# Nanobody variants against a bacterial polymerase beta nucleotidyltransferase domain-containing protein

Target sequence: MKLEYDKEKLNKLCAKNRISYLGVFGSQARNEADINSDIDLLVEFFETPSLLKHVGIEYEFSENLFGNRKVDLITKRSLNKYIAPYVAKDLITLYESK

Starting nanobody, numbered sequentially: EVQLVESGGGVVQPGGSLRLSCAASGFTYSNLAMYWYRQAAGIERELIASINYFGEAYYVDSVKGRFTISRDNSENTMYLQMNSLRAEDTGLYYCARNKAYIIGNILTIDLEPGYWGQGTLVTVSS

The two are predicted to dock like this:
């Protein structure tokens, strides 16, 4: 799978939404029928957003960076035992604040 | 110019240890995952271990508990500590990394390994 995005737009969206870390991990973690996202991102926030804000950020990334591909933002705290091995296997950092 | 250079291979007796190194240069994206693959005679390369930017490691079952992968992001270097070596571990060991490039402001990342070293030979024999 290839991932293409505008670096400046990504940096601005991360700063706007108070993201401290953003990474992408392999789509094979999303083979399962009840997961329907094209892009799986590991995210850390400076301050945890509300559920509504979290979903809004997913749509913002989808529309503004990833050409309306579905985005799933997964916090470290919400990783489950089925996803965590894939994050360990191939996490690639897209953004990291100082 | 992107380069991956493996070192540390050699001949060792069963039960012995080796430490492999992979030096990466020419990369501008230090946040890429790094991989160790192994190729035994007559078979395709197989992933044996990987390590992400945070140092979180993955191992296939055949090496788990015996091999330890690590990385030094400040040196762009990855290591594989191989303990309790067996004859079945004999093969050519490759370092690999994701391919990434930028055109204008657009960054493209291939999420499968795209850069490979030449390999370092490990022979486990008495």
């Amino acid at each position: 799978m290839k991932l293409e995005y505008d670096k400046e737009k990504l940096n601005k969206l991360c700063a706007k939404n108070r993201i401290s870390y953003l990474g992408v991990f392999g789509s094979q973690a999303r083979n399962e029928a009840d997961i329907n996202s094209d892009i799986d991102l590991l995210v850390e926030f400076f301050e945890t957003p509300s559920l509504l804000k979290h979903v809004g950020i997913e749509y913002e990334f989808s529309e503004n960076l990833f050409g309306n591909r579905k985005v799933d933002l997964i916090t470290k705290r919400s990783l489950n035992k089925y996803i965590a091995p894939y994050v360990a296997k191939d996490l690639i950092t897209l953004y990291e604040s100082k | 110019e992107v380069q991956l250079v493996e070192s540390g291979g050699g001949v060792v007796q069963p039960g012995g240890s080796l430490r492999l190194s992979c030096a990466a240069s020419g990369f501008t994206y230090s946040n890429l995952a790094m991989y160790w693959y192994r190729q035994a005679a007559g078979i395709e390369r197989e992933l044996i271990a990987s390590i992400n930017y945070f140092g979180e490691a993955y191992y296939v079952d055949s090496v788990k508990g015996r091999f330890t992968i690590s990385r030094d992001n400040s040196e762009n270097t990855m290591y594989l500590q191989m303990n309790s070596l067996r004859a079945e571990d004999t093969g050519l060991y490759y370092c690999a990394r994701n391919k990434a490039y930028i055109i204008g402001n657009i960054l493209t990342i291939d999420l499968e390994p795209g850069y490979w070293g030449q390999g370092t030979l490990v022979t486990v024999s008495s």

All structures and effects on binding described here are computational predictions, not measurements.

## Trial 1: Asn52→Gly

The binder's Asn52, in CDR2, hydrogen-bonds to the backbone of target Val87 and rests against target Leu91. What happens without its side chain?

Result: The prediction is about level, and the starting design stays. Gly52 only grazes target Glu96, and the binder shifts, trading contacts with target Tyr21, Lys89 and Thr93 for possibly compensating ones with Glu96 and Lys98.

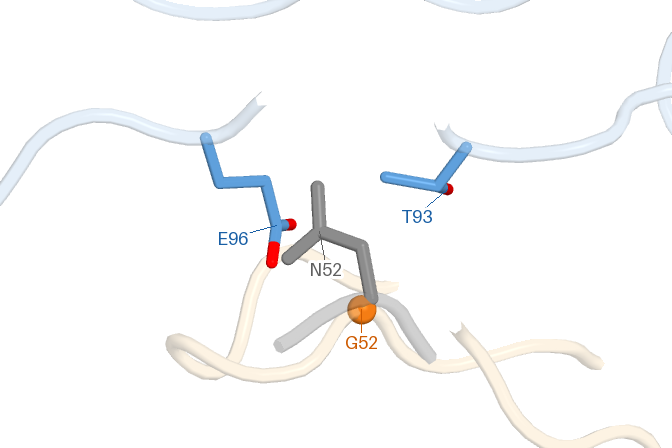
Asn52→Gly, with the old binder overlaid on the new pose: old side chain gray, new residue orange, target Thr93 and Glu96 blue. Here and below, any dashes link polar atoms that lie close in one sampled model; the discussion ignores those that don't recur across predictions.

## Trial 2: Ser50→Gln

Ser50 in CDR2 hydrogen-bonds to the backbone of target Lys89. Can the longer glutamine take its place?

Result: This variant is expected to be a much weaker binder. It cannot be placed reliably, but glutamine may be too long to fit so near the target's backbone.

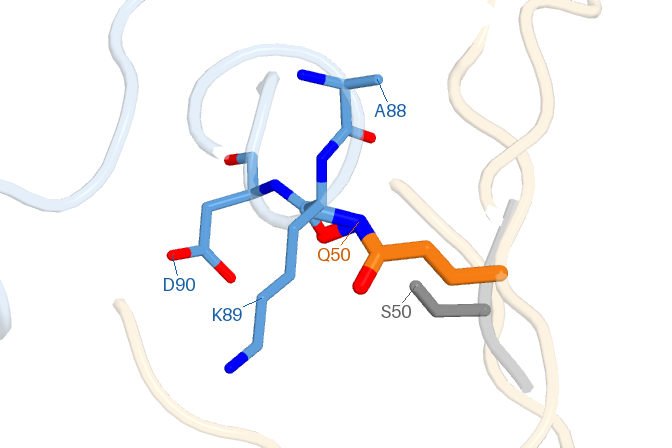
Ser50→Gln beside target Ala88, Lys89 and Asp90.

## Trial 3: Tyr35→Arg

Tyr35 in CDR1 just brushes target Lys89 and Asp90. How does arginine fare here?

Result: It comes out behind in the prediction. Arg35 hydrogen-bonds to the backbone of target Leu91, while binder Asn52 loses touch with that residue. The new bond may not repay the cost of partly burying a charge.

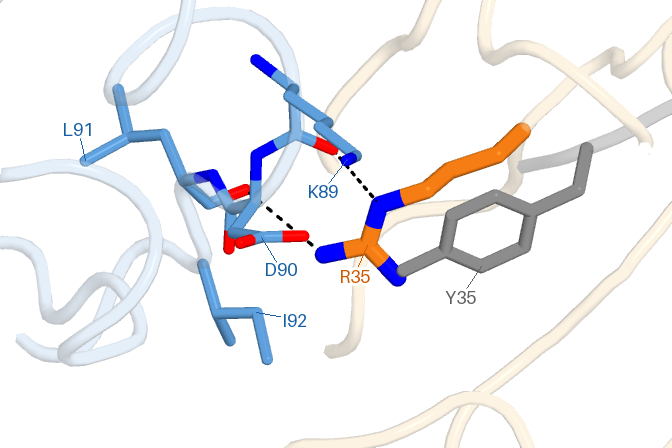
Tyr35→Arg with target Lys89 through Ile92.

## Trial 4: Tyr58→Lys

Tyr58 in CDR2 lies against target Lys89. What if the ring gives way to lysine?

Result: The variant is expected to be a weaker binder. Its pose is uncertain, though replacing a broad packing surface with a positive charge near the target's lysine is a plausible cause.

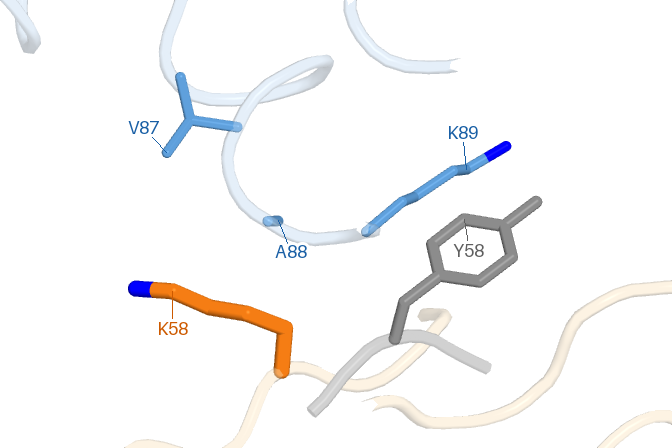
Tyr58→Lys near target Val87, Ala88 and Lys89.

## Trial 5: Ala33→Phe

The small Ala33 in CDR1 touches target Asp90. What does an aromatic ring do there?

Result: Phenylalanine comes out behind in the prediction. No dependable arrangement of the complex emerges; the ring may simply exceed the available space.

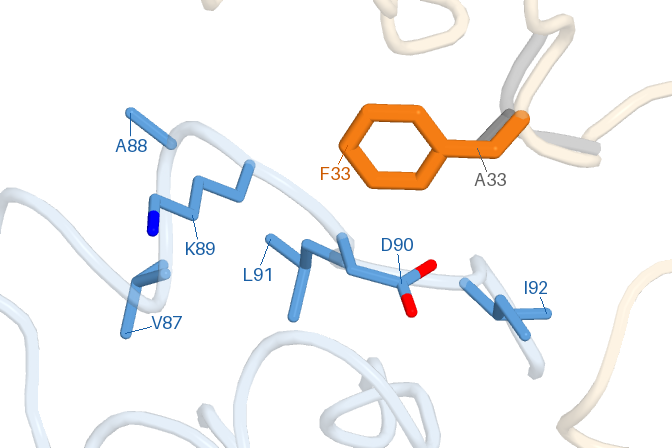
Ala33→Phe alongside target Val87 through Ile92.

## Trial 6: Ala33→Ile

How does branched isoleucine compare with the binder's Ala33, which contacts target Asp90?

Result: The two are predicted to bind about equally, so alanine stays. Ile33 reaches target Leu91 and Ile92 as well as Asp90, but binder Asn52 parts from Leu91, perhaps cancelling the gain.

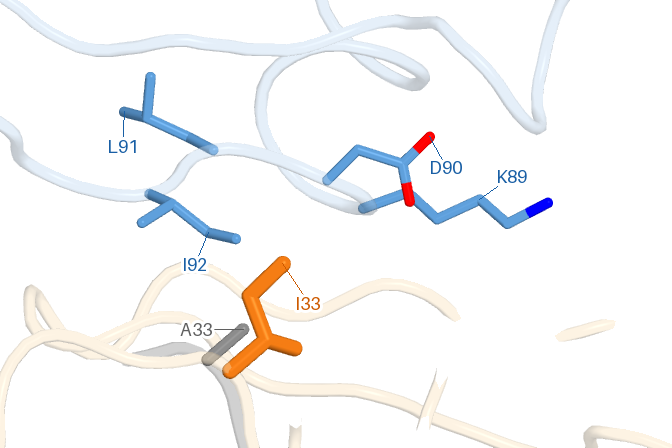
Ala33→Ile with target Lys89 through Ile92.

## Trial 7: Leu111→Val

Leu111 in CDR3 shares a backbone hydrogen bond with target Met1 and nestles against Met1 and Val24. What follows from shortening it to valine?

Result: The variant comes out far behind in the prediction. Its contacts cannot be assigned with confidence, but valine probably lacks the reach to fill this hydrophobic site.

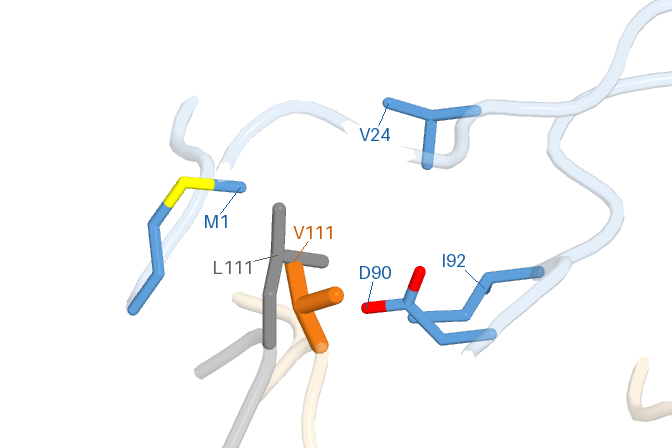
Leu111→Val among target Met1, Val24, Asp90 and Ile92.

## Trial 8: Tyr58→Ala

What if the binder's Tyr58, which leans on target Lys89, is trimmed to alanine?

Result: A weaker binder is expected, and its placement is unclear. Since neutral alanine and charged lysine both fall short, losing the ring is the likely common cause.

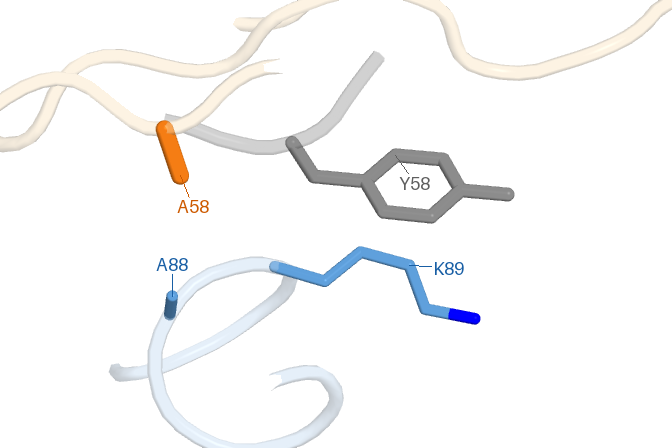
Tyr58→Ala beside target Ala88 and Lys89.

## Trial 9: Leu107→Ile

Leu107 in CDR3 lies against target Tyr5, and their backbones share a hydrogen bond. Does moving the side chain's branch point matter?

Result: Isoleucine comes out ahead in the prediction, making this the best design so far. Ile107 keeps both interactions and also touches target Lys7. Branching at the beta carbon favors an extended backbone, which may suit this strand-like pairing.

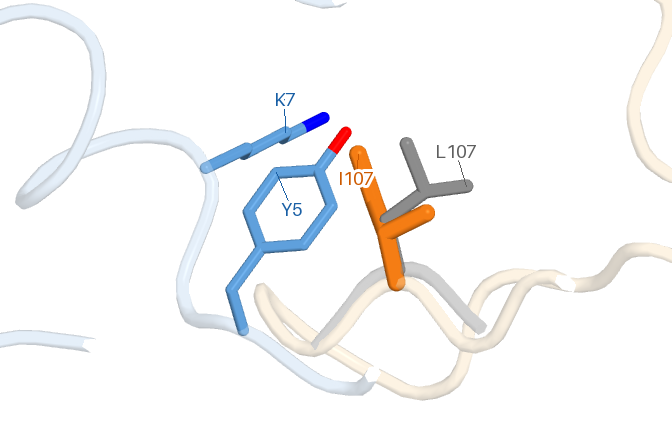
Leu107→Ile with target Tyr5 and Lys7.

## Trial 10: Ala33→Val

With Ile107 in place, the binder's Ala33 only skims target Leu91. How does valine compare?

Result: This design is expected to be a stronger binder, and the change is kept. Val33 sits against target Asp90 and Leu91, apparently filling space that alanine leaves open without the extra bulk of isoleucine or phenylalanine.

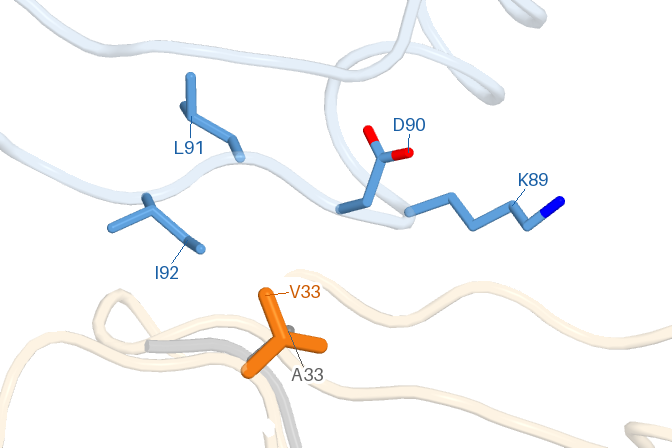
Ala33→Val near target Lys89 through Ile92, with the old binder overlaid on the new pose.

## Trial 11: Val33→Leu

The binder's Val33 now contacts target Asp90 and Leu91. What about leucine, one carbon larger?

Result: It comes out behind in the prediction, so valine remains. Leu33 holds on to target Asp90 alone, while binder Leu32 and Leu111 lose target Ile92 and Val24, respectively. Its longer shape may nudge the surfaces apart.

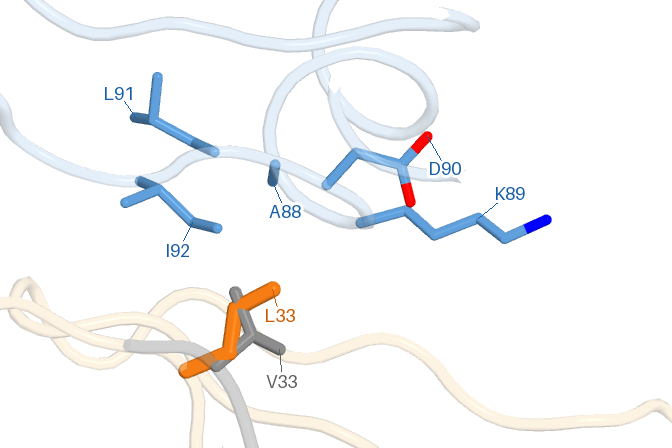
Val33→Leu alongside target Ala88 through Ile92.

## Trial 12: Asn52→Val

In the best design so far, Asn52 hydrogen-bonds to the backbone of target Ala88. Can nonpolar valine serve instead?

Result: The variant is expected to be a weaker binder. Val52 touches target Leu91 but cannot make that bond, and binder Leu32 and Asn98 lose target Ile92. Glycine also lacked the bond yet stayed level, perhaps because it allowed a compensating shift.

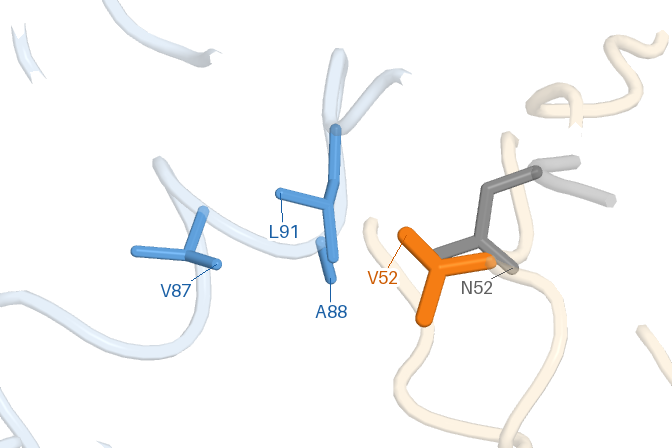
Asn52→Val with target Val87, Ala88 and Leu91.

## Trial 13: Asn31→Gly

Asn31 in CDR1 rests on target Thr93. What does removing its side chain do?

Result: Glycine comes out ahead in the prediction and is carried forward. Gly31 hydrogen-bonds to target Thr93, backbone to backbone, as Asn31 did in the starting design. Binder Tyr53 gains contact with Thr93 and a hydrogen bond to target Glu96, and binder Asn52 bonds to the backbone of target Val87, although binder Leu32 leaves target Ile92. Glycine's flexibility may help the neighboring loops settle.

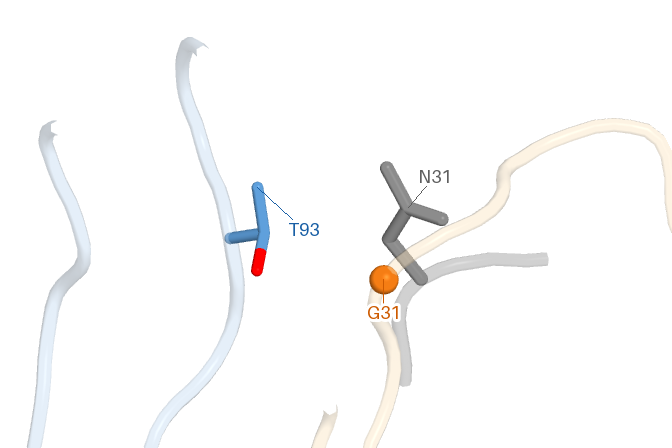
Asn31→Gly beside target Thr93.

## Trial 14: Glu56→Leu

Glu56 in CDR2 lies against target Ala88. How does a hydrophobic side chain fare beside this nonpolar partner?

Result: A weaker binder is expected. Leu56 still meets Ala88, but binder Asn52 loses its bond to target Val87, and binder Tyr53 its packing against target Glu96. The cost seems to fall on the surrounding loop.

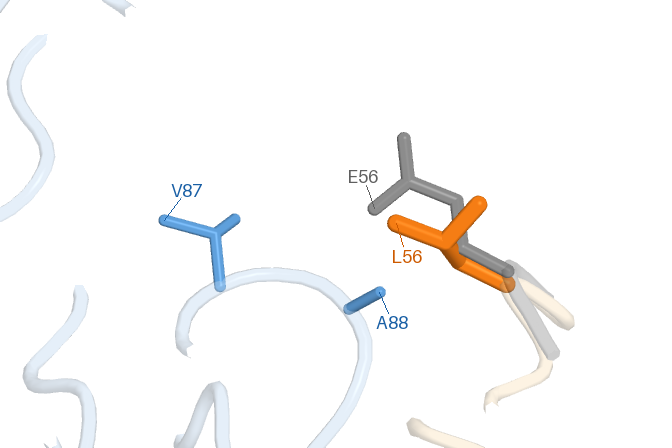
Glu56→Leu near target Val87 and Ala88.

## Trial 15: Ile109→Glu

Ile109 in CDR3 pairs its backbone with target Leu3 and presses against target Ile92. What happens with glutamate there?

Result: The design comes out far behind in the prediction. Glu109 keeps the backbone bond, hydrogen-bonds to target Tyr5 and touches target Leu94, but leaves Ile92. Binder Tyr29 also loses its bonds to target Tyr5 and Thr93. Placing a charge in this hydrophobic patch probably costs more than the new bond returns.

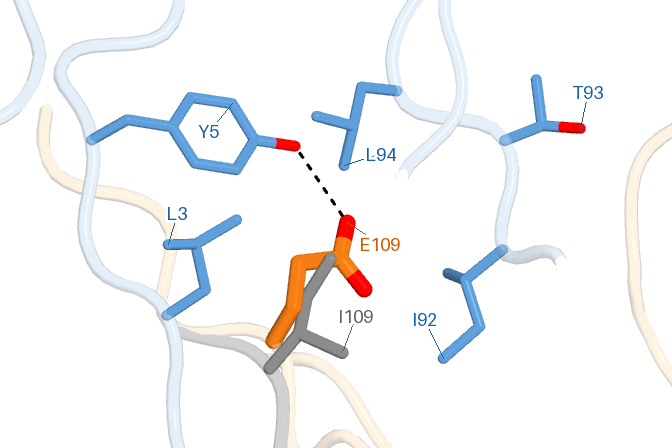
Ile109→Glu among target Leu3, Tyr5, Ile92, Thr93 and Leu94.

## Trial 16: Glu56→Arg

What comes of reversing the charge on the binder's Glu56, which touches target Ala88?

Result: This is expected to be a much weaker binder. Arg56 lands near target Lys76, and the hydrogen bonds from binder Asn52 and Tyr53 to target Val87 and Glu96 disappear. Repulsion between the positive charges may explain why arginine costs more than neutral leucine.

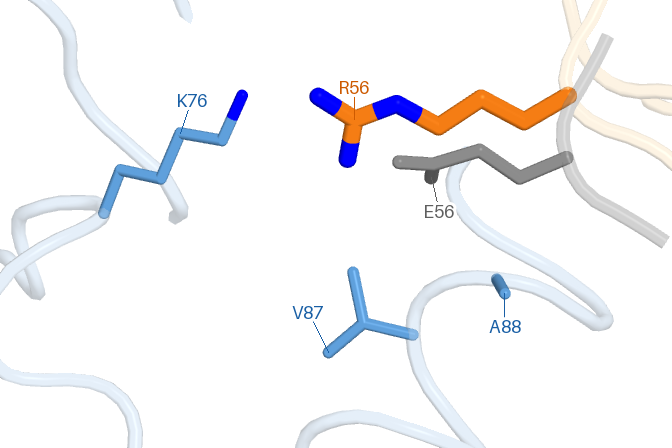
Glu56→Arg with target Lys76, Val87 and Ala88.

## Asn31→Gly + Ala33→Val + Leu107→Ile

The best design overall carries these three changes. Its interface is predicted with confidence, and it is expected to be a much stronger binder than the starting nanobody.

Final sequence: EVQLVESGGGVVQPGGSLRLSCAASGFTYSGLVMYWYRQAAGIERELIASINYFGEAYYVDSVKGRFTISRDNSENTMYLQMNSLRAEDTGLYYCARNKAYIIGNIITIDLEPGYWGQGTLVTVSS

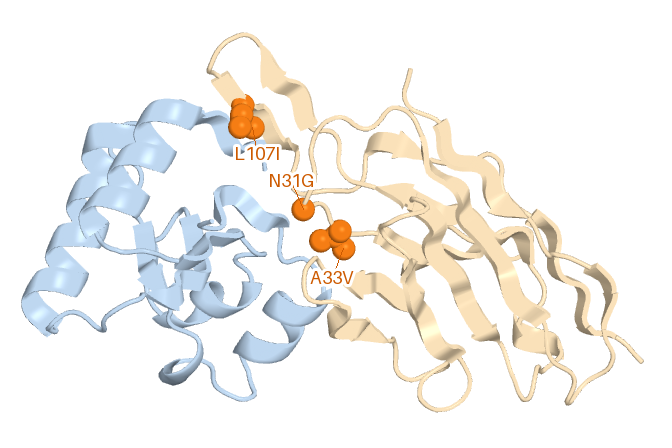
The final complex, with the target pale blue, the binder pale orange and the changed side chains as orange spheres.

## What does this target want from a binder?

The predictions favor an extended CDR3 whose residues 105, 107, 109 and 111 pair with the backbone of target Lys7, Tyr5, Leu3 and Met1. Hydrophobic shape matters along this stretch: isoleucine is preferred at 107 and 109, and leucine at 111.

Against target Val87 through Glu96, they favor a binder with flexible glycine at 31, compact valine at 33, small serine at 50, glutamate at 56 and tyrosines at 35 and 58. Asparagine at 52 supplies a hydrogen bond, though glycine did about as well in the starting design. Binder Tyr29 and Tyr53 add further bonds but were never varied.

The changes most worth avoiding, by prediction, are glutamine at 50, a positive charge at 56, a negative charge at 109 and the shorter valine at 111. Bulky phenylalanine or leucine at 33, valine at 52 and loss of the ring at 58 are also disfavored.